Engineer: The target is Cytochrome C from Bacteroidota: MMVPKKKRSIDSSKILSFCYRNSLMLLCLFATACASDEEVKYEQYVISGAEIYKKNCSNCHGLDGSGLRNLYPPIKGSTYLEDKNKLVCIIKNGLQGPINVAGKTYNQKMPAAKGLYDLDIAQLITFLNDKWGSSKKIVEVGDVAGVECE

The starting minibinder is: DRRRRRFIRIQFEDLIEYVKAQGGSSRNRRAIRLLQKLIRAFERGDKAGQRAVIRRLMAVDPYLARMADRALAQ

This is the structural model for those sequences.
Amino acid sequence: MMVPKKKRSIDSSKILSFCYRNSLMLLCLFATACASDEEVKYEQYVISGAEIYKKNCSNCHGLDGSGLRNLYPPIKGSTYLEDKNKLVCIIKNGLQGPINVAGKTYNQKMPAAKGLYDLDIAQLITFLNDKWGSSKKIVEVGDVAGVECE
Amino acid sequence: DRRRRRFIRIQFEDLIEYVKAQGGSSRNRRAIRLLQKLIRAFERGDKAGQRAVIRRLMAVDPYLARMADRALAQ
């Protein structure tokens, strides 16, 4: 009487056993390590910044950062993302008068975001850079607080 | 959850480093001690203690207190 036992000739459990037998097992174990404090902070700054943007900015600039034709400039593709200090001051103080963004002139007043503190602004700018900028670096509270605005 | 709580603790530690960078005044040292107390109340889940520390921090540095309160809400 033969009993079939051929259920595990090639499956994922054999791959797991292989990991136990060499240095790849040690690398697999390290891959399950908790995220660093820096990684946790960056991800949460982006998440919190996204919520700040949605609540405070998206009505004018759009959820996709495209702005609104001749009224509100785009954030996506704007060179204003390249100057963090100027961006901090625009958020804190607002902006009025004609500006040029992506080859177009805009003259709609941007109100100051008076309900935002330096931590909020740091998270907001980290999000803007993550989504539409070239930098993937955290903006620190001290970076925002250190900016002198006119 | 554990990730959110870790993030909130990290934000308080960042606020402590921010205050340290402003200098070693007696007011700043008191603000740092209050932020450390806030971390301990947060780690215990002591909501009343958190509110009490925020009120004390309001008397020392109102802007810092508002940032700490905003961090608790995240």

Analyst: All structures and binding effects here are computed, not measured, and may be mistaken.

Engineer: In binder helix 1, F7 rests against target K41, Q44 and Y45, while D14 forms a salt bridge with target K41, near E140. What happens to binding with F7Y/D14K?

Analyst: It likely goes down. No reliable bound structure emerges. Lysine may repel target K41, but its effect can't be separated from the tyrosine's.

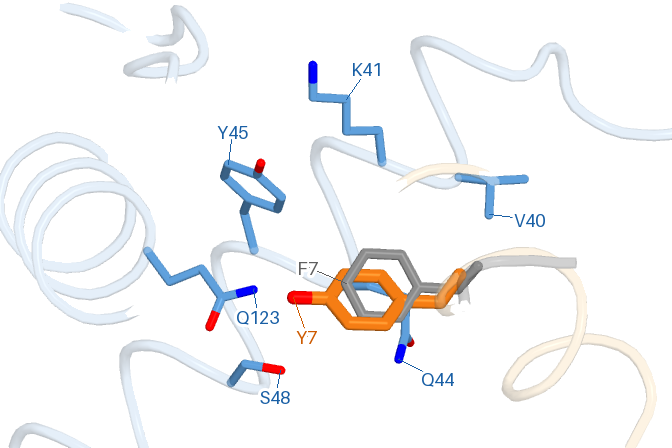
F7Y overlaid on the earlier pose near target K41, Q44 and Y45, with the old side chain gray, the new orange and target residues blue. Here and below, any dashes link polar atoms that lie close in one sampled model; the text goes by what most predictions agree on, which may be fewer bonds.

Engineer: The binder's terminal Q74 hydrogen-bonds to target Q123. Is Q74N affinity-enhancing, affinity-reducing or neutral?

Analyst: Predicted to be neutral, so the starting design remains the template, our best so far. The shorter amide only grazes target S48 and Q123, suggesting the bond is dispensable.

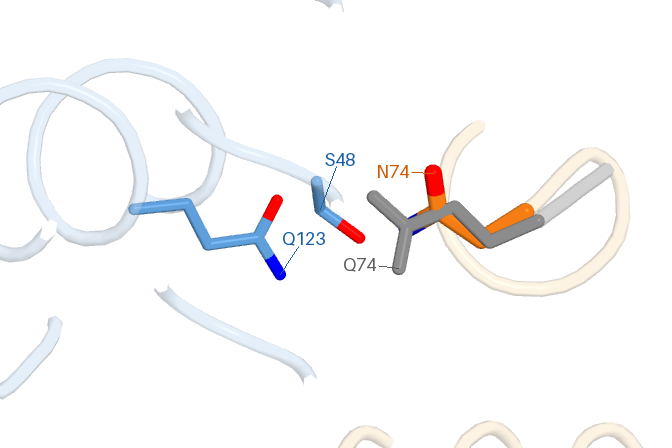
Q74N with target S48 and Q123.

Engineer: R66, in binder helix 4, lies against target Y117. How would R66V change engagement?

Analyst: It should leave engagement about unchanged, so the template stays. Valine still meets Y117, though binder Y18 loses target G142. The charge seems unnecessary here.

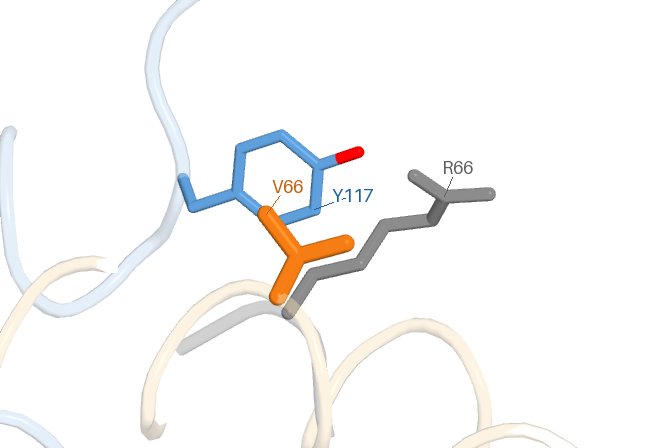
R66V beside target Y117.

Engineer: R6, in binder helix 1, pairs with target D37, hydrogen-bonds to the A35 backbone and touches V40. Should I worry about R6Q, or welcome it?

Analyst: It should enhance binding, and it joins the template. Glutamine keeps only V40. Binder F7, Q11 and D14 gain contacts with target I47, L119 and Y45 respectively, while binder I10 loses target D37 and binder Q74 loses its bond to Q123. A smaller residue may let the helix settle better.

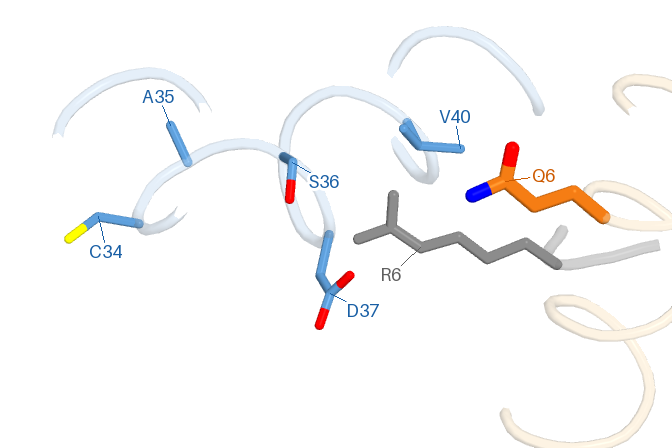
R6Q with target A35, D37 and V40.

Engineer: Binder D14 now hydrogen-bonds to target Y45 besides pairing with K41. Does D14I give the target a stronger partner than the template?

Analyst: Yes, a far stronger one in the predictions, and it becomes the template. Isoleucine nestles among target K41, Q44, Y45 and L119, whose nonpolar surfaces probably suit hydrocarbon better than a charge. The binder shifts: its Q6 bonds to target A35 and D37, and its R9 pairs with D37, while its Q11 leaves target L119 and Q123.

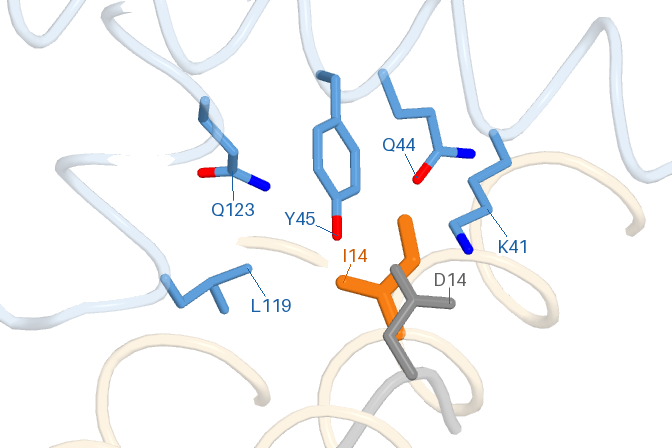
D14I among target K41, Q44, Y45 and L119.

Engineer: Y63, in binder helix 4, touches target Y117 and hydrogen-bonds to D120. Does Y63F represent an improvement?

Analyst: No, a large predicted regression, with no dependable pose. Only the hydroxyl is removed, which suggests its bond to D120 matters.

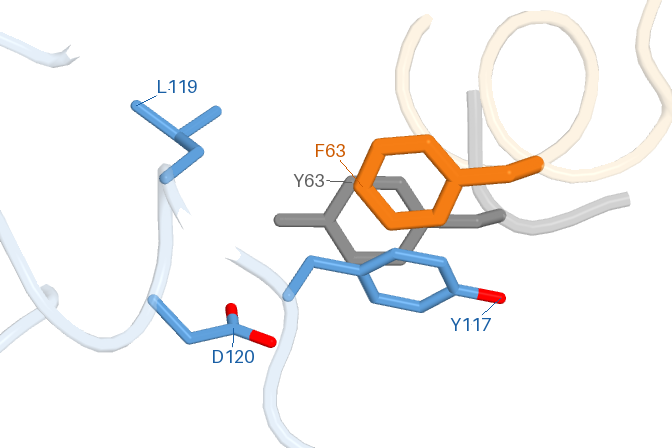
Y63F with target Y117, L119 and D120.

Engineer: Binder F7 now touches target V40 and makes a backbone hydrogen bond to Q44, while binder I14 occupies the patch around target Y45. What happens to binding with F7M/I14S?

Analyst: It likely drops sharply. Methionine only brushes target Q44 and S48, serine bonds to Y45, and the pose moves, detaching binder Q6. Losing nonpolar bulk at 14 is a plausible cause, though neither mutation is isolated.

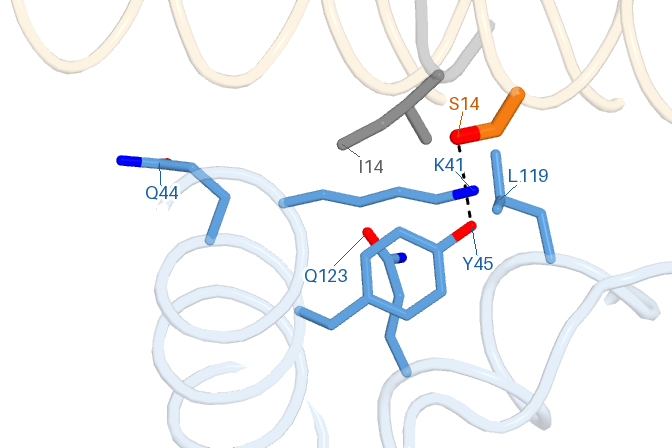
I14S among target K41, Q44, Y45 and L119.

Engineer: E17, in binder helix 1, forms a salt bridge with target K41 and lies near the like-charged E140. How would you classify E17W?

Analyst: As strongly affinity-reducing in the predictions. The binder has no trustworthy placement, so I can only infer that losing the salt bridge or adding a bulky ring is costly.

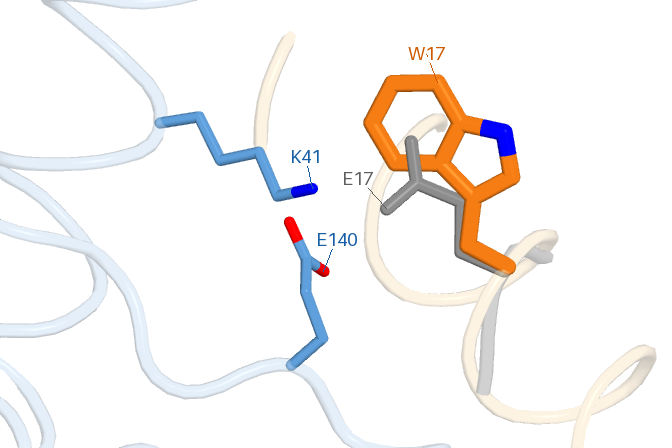
E17W overlaid on the earlier pose, with target K41 and E140.

Engineer: Along binder helix 1, E13 sits near target D37, another acid, and A21 touches target V141. How would E13R/A21G change engagement?

Analyst: It is expected to weaken it greatly. Binder R13 pairs with D37, but binder R9 and E17 lose their salt bridges, and glycine lets go of V141. The arginines may compete, or glycine may loosen the helix.

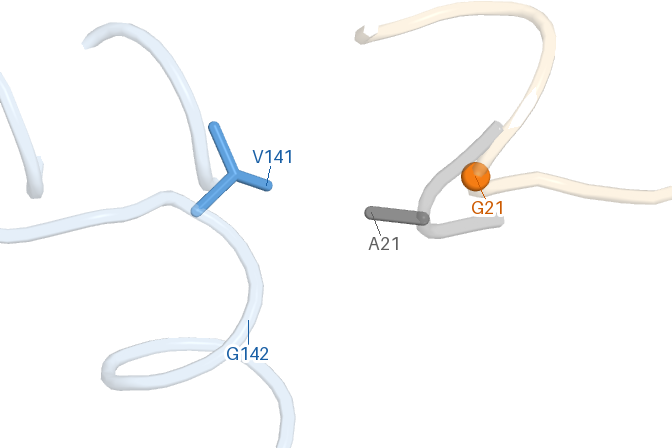
A21G near target V141 and G142.

Engineer: R9, in binder helix 1, pairs with target D37. Should I worry about R9E, or welcome it?

Analyst: Worry, since binding is predicted to worsen. Glutamate finds no lasting contact, presumably because one acid cannot form a salt bridge with another.

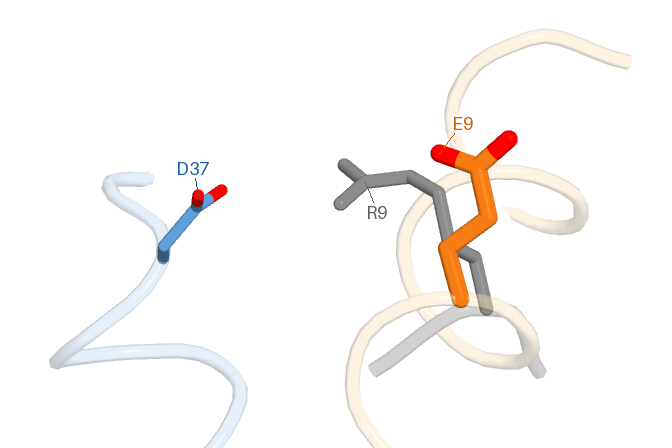
R9E beside target D37.

Engineer: Does R9S, replacing that same partner of target D37, make a stronger binder than the template?

Analyst: No, a weaker one by prediction. Serine holds no stable contact, and binder I14 loses target Q44. Since a neutral residue also falls short, the missing salt bridge explains both variants better than repulsion does.

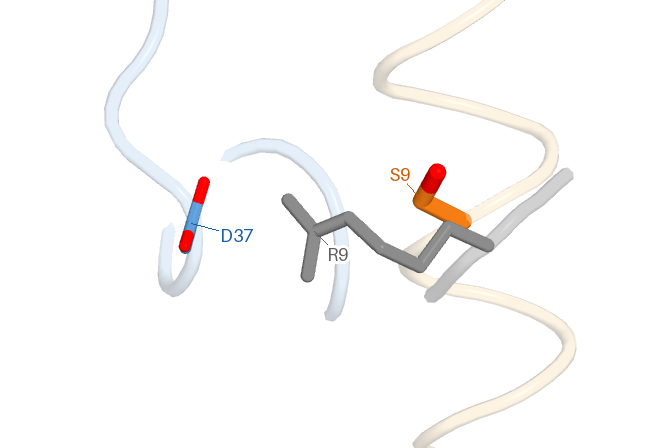
R9S beside target D37.

Engineer: Binder F7 contacts target V40 and Q44, and binder Q11, a turn along the helix, leans on Q44. Is F7H/Q11Y an improvement?

Analyst: No, a predicted regression. Both new residues keep the old contacts, so those don't explain the loss.

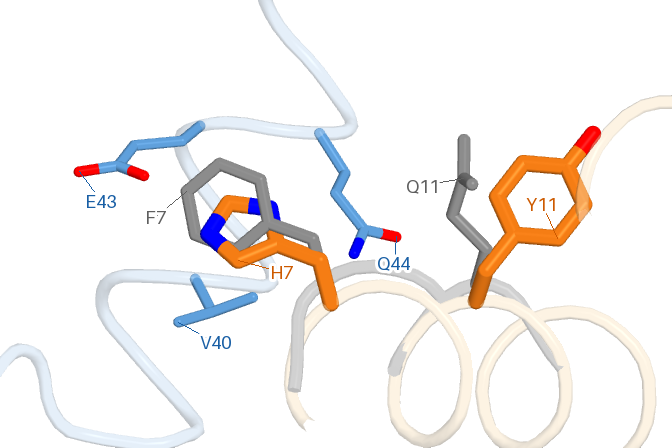
F7H/Q11Y with target V40, E43 and Q44.

Engineer: What happens to binding with Q11M alone, at that same contact with target Q44?

Analyst: It likely falls a long way. Methionine still touches Q44 and adds a backbone hydrogen bond to it, so the contacts offer no clear cause. The position may prefer a side-chain amide.

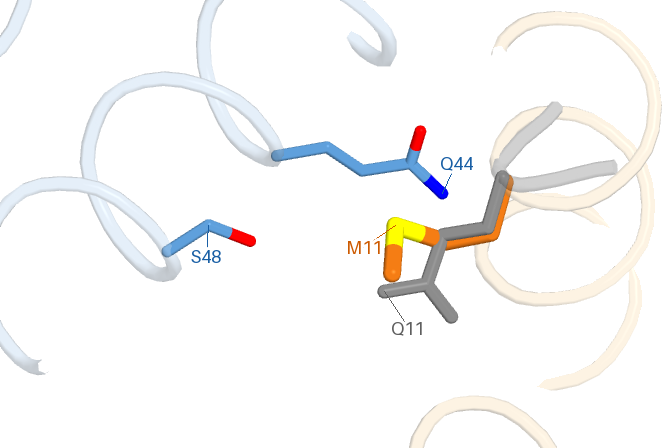
Q11M with target Q44 and S48.

Engineer: The template still has F7 against target V40 and Q44, and Q11 against Q44. How would you classify F7I/Q11N?

Analyst: As strongly affinity-enhancing in the predictions, and both mutations enter the template. Both new residues lie against target Q44, and asparagine hydrogen-bonds to it, while binder I14 gives up that contact. A branched hydrocarbon and a shorter amide may fit around Q44 better, but neither can be credited alone.

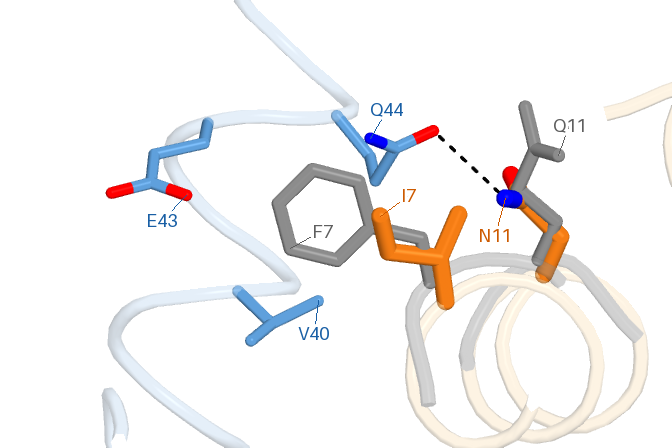
F7I/Q11N with target V40, E43 and Q44.

Engineer: Binder Y63 rests against target Y117 and D120, hydrogen-bonding to the latter. How would Y63W change engagement?

Analyst: It should weaken it. Tryptophan keeps Y117 but loses D120. As with phenylalanine, an aromatic ring without the hydroxyl seems insufficient.

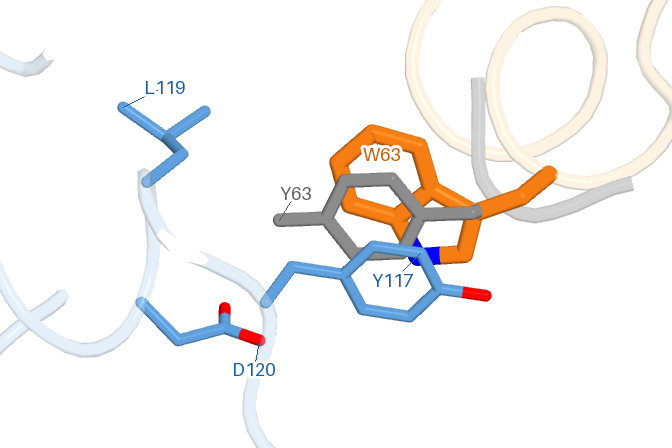
Y63W with target Y117, L119 and D120.

Engineer: I10, in binder helix 1, touches target D37, V40 and K41. Should I worry about I10V, or welcome it?

Analyst: Neither: it is predicted to leave binding about the same, and the template keeps isoleucine. Valine reaches the same residues, so the extra carbon apparently adds little.

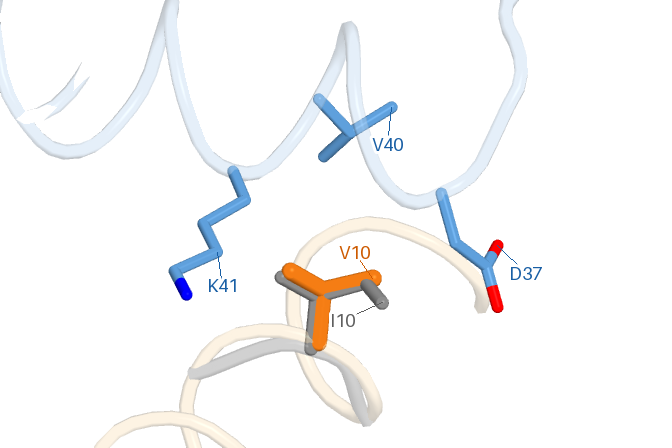
I10V with target D37, V40 and K41.

Engineer: A52, in binder helix 3, has no consistent target contact. Does A52R give the target a stronger partner?

Analyst: No, a roughly equivalent one by prediction, so it isn't kept. Arginine also makes no lasting contact, probably because the position lies outside the interface.

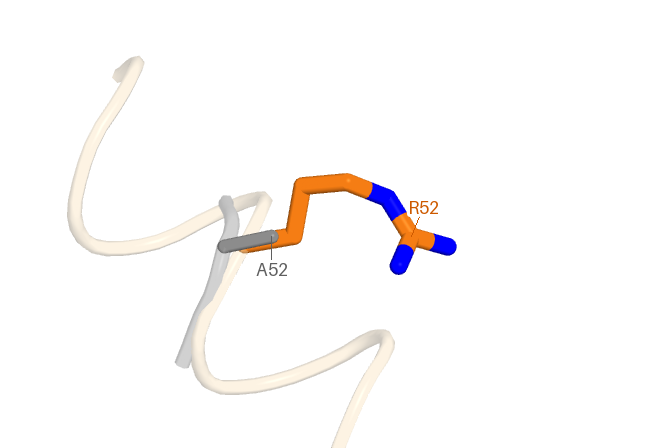
A52R, with no target residue close enough to draw.

Engineer: Which design is best overall?

Analyst: The one carrying R6Q/F7I/Q11N/D14I, which has a confidently modelled interface and is predicted to bind far better than the start: DRRRRQIIRINFEILIEYVKAQGGSSRNRRAIRLLQKLIRAFERGDKAGQRAVIRRLMAVDPYLARMADRALAQ

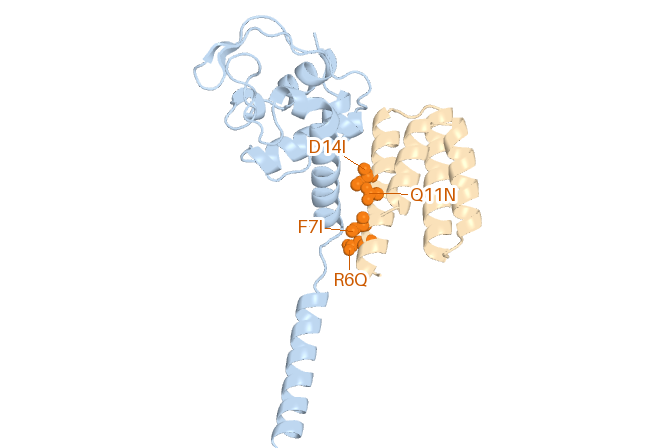
The final complex, with the target pale blue, the binder pale orange and side chains changed from the start as orange spheres.

Engineer: What does this target want from a binder?

Analyst: The predictions favor a first helix with a nonpolar center: isoleucine at binder position 14 against target K41, Y45 and L119, and isoleucine or valine at 10 against target D37, V40 and K41. They prefer glutamine to arginine at 6, near target A35 and D37, and the binder pair I7 and N11 around target Q44.

They also favor complementary charges alongside that center, with binder R9 facing target D37 and binder E17 facing target K41. On helix 4, they favor tyrosine at 63, its ring on target Y117 and its hydroxyl bonded to D120.

They argue against removing those charges or that hydroxyl, and against methionine at 11. F7Y/D14K, F7M/I14S, F7H/Q11Y and E13R/A21G are disfavored as pairs. Binder positions 52, 66 and 74 tolerate the mutations tried, with no predicted gain.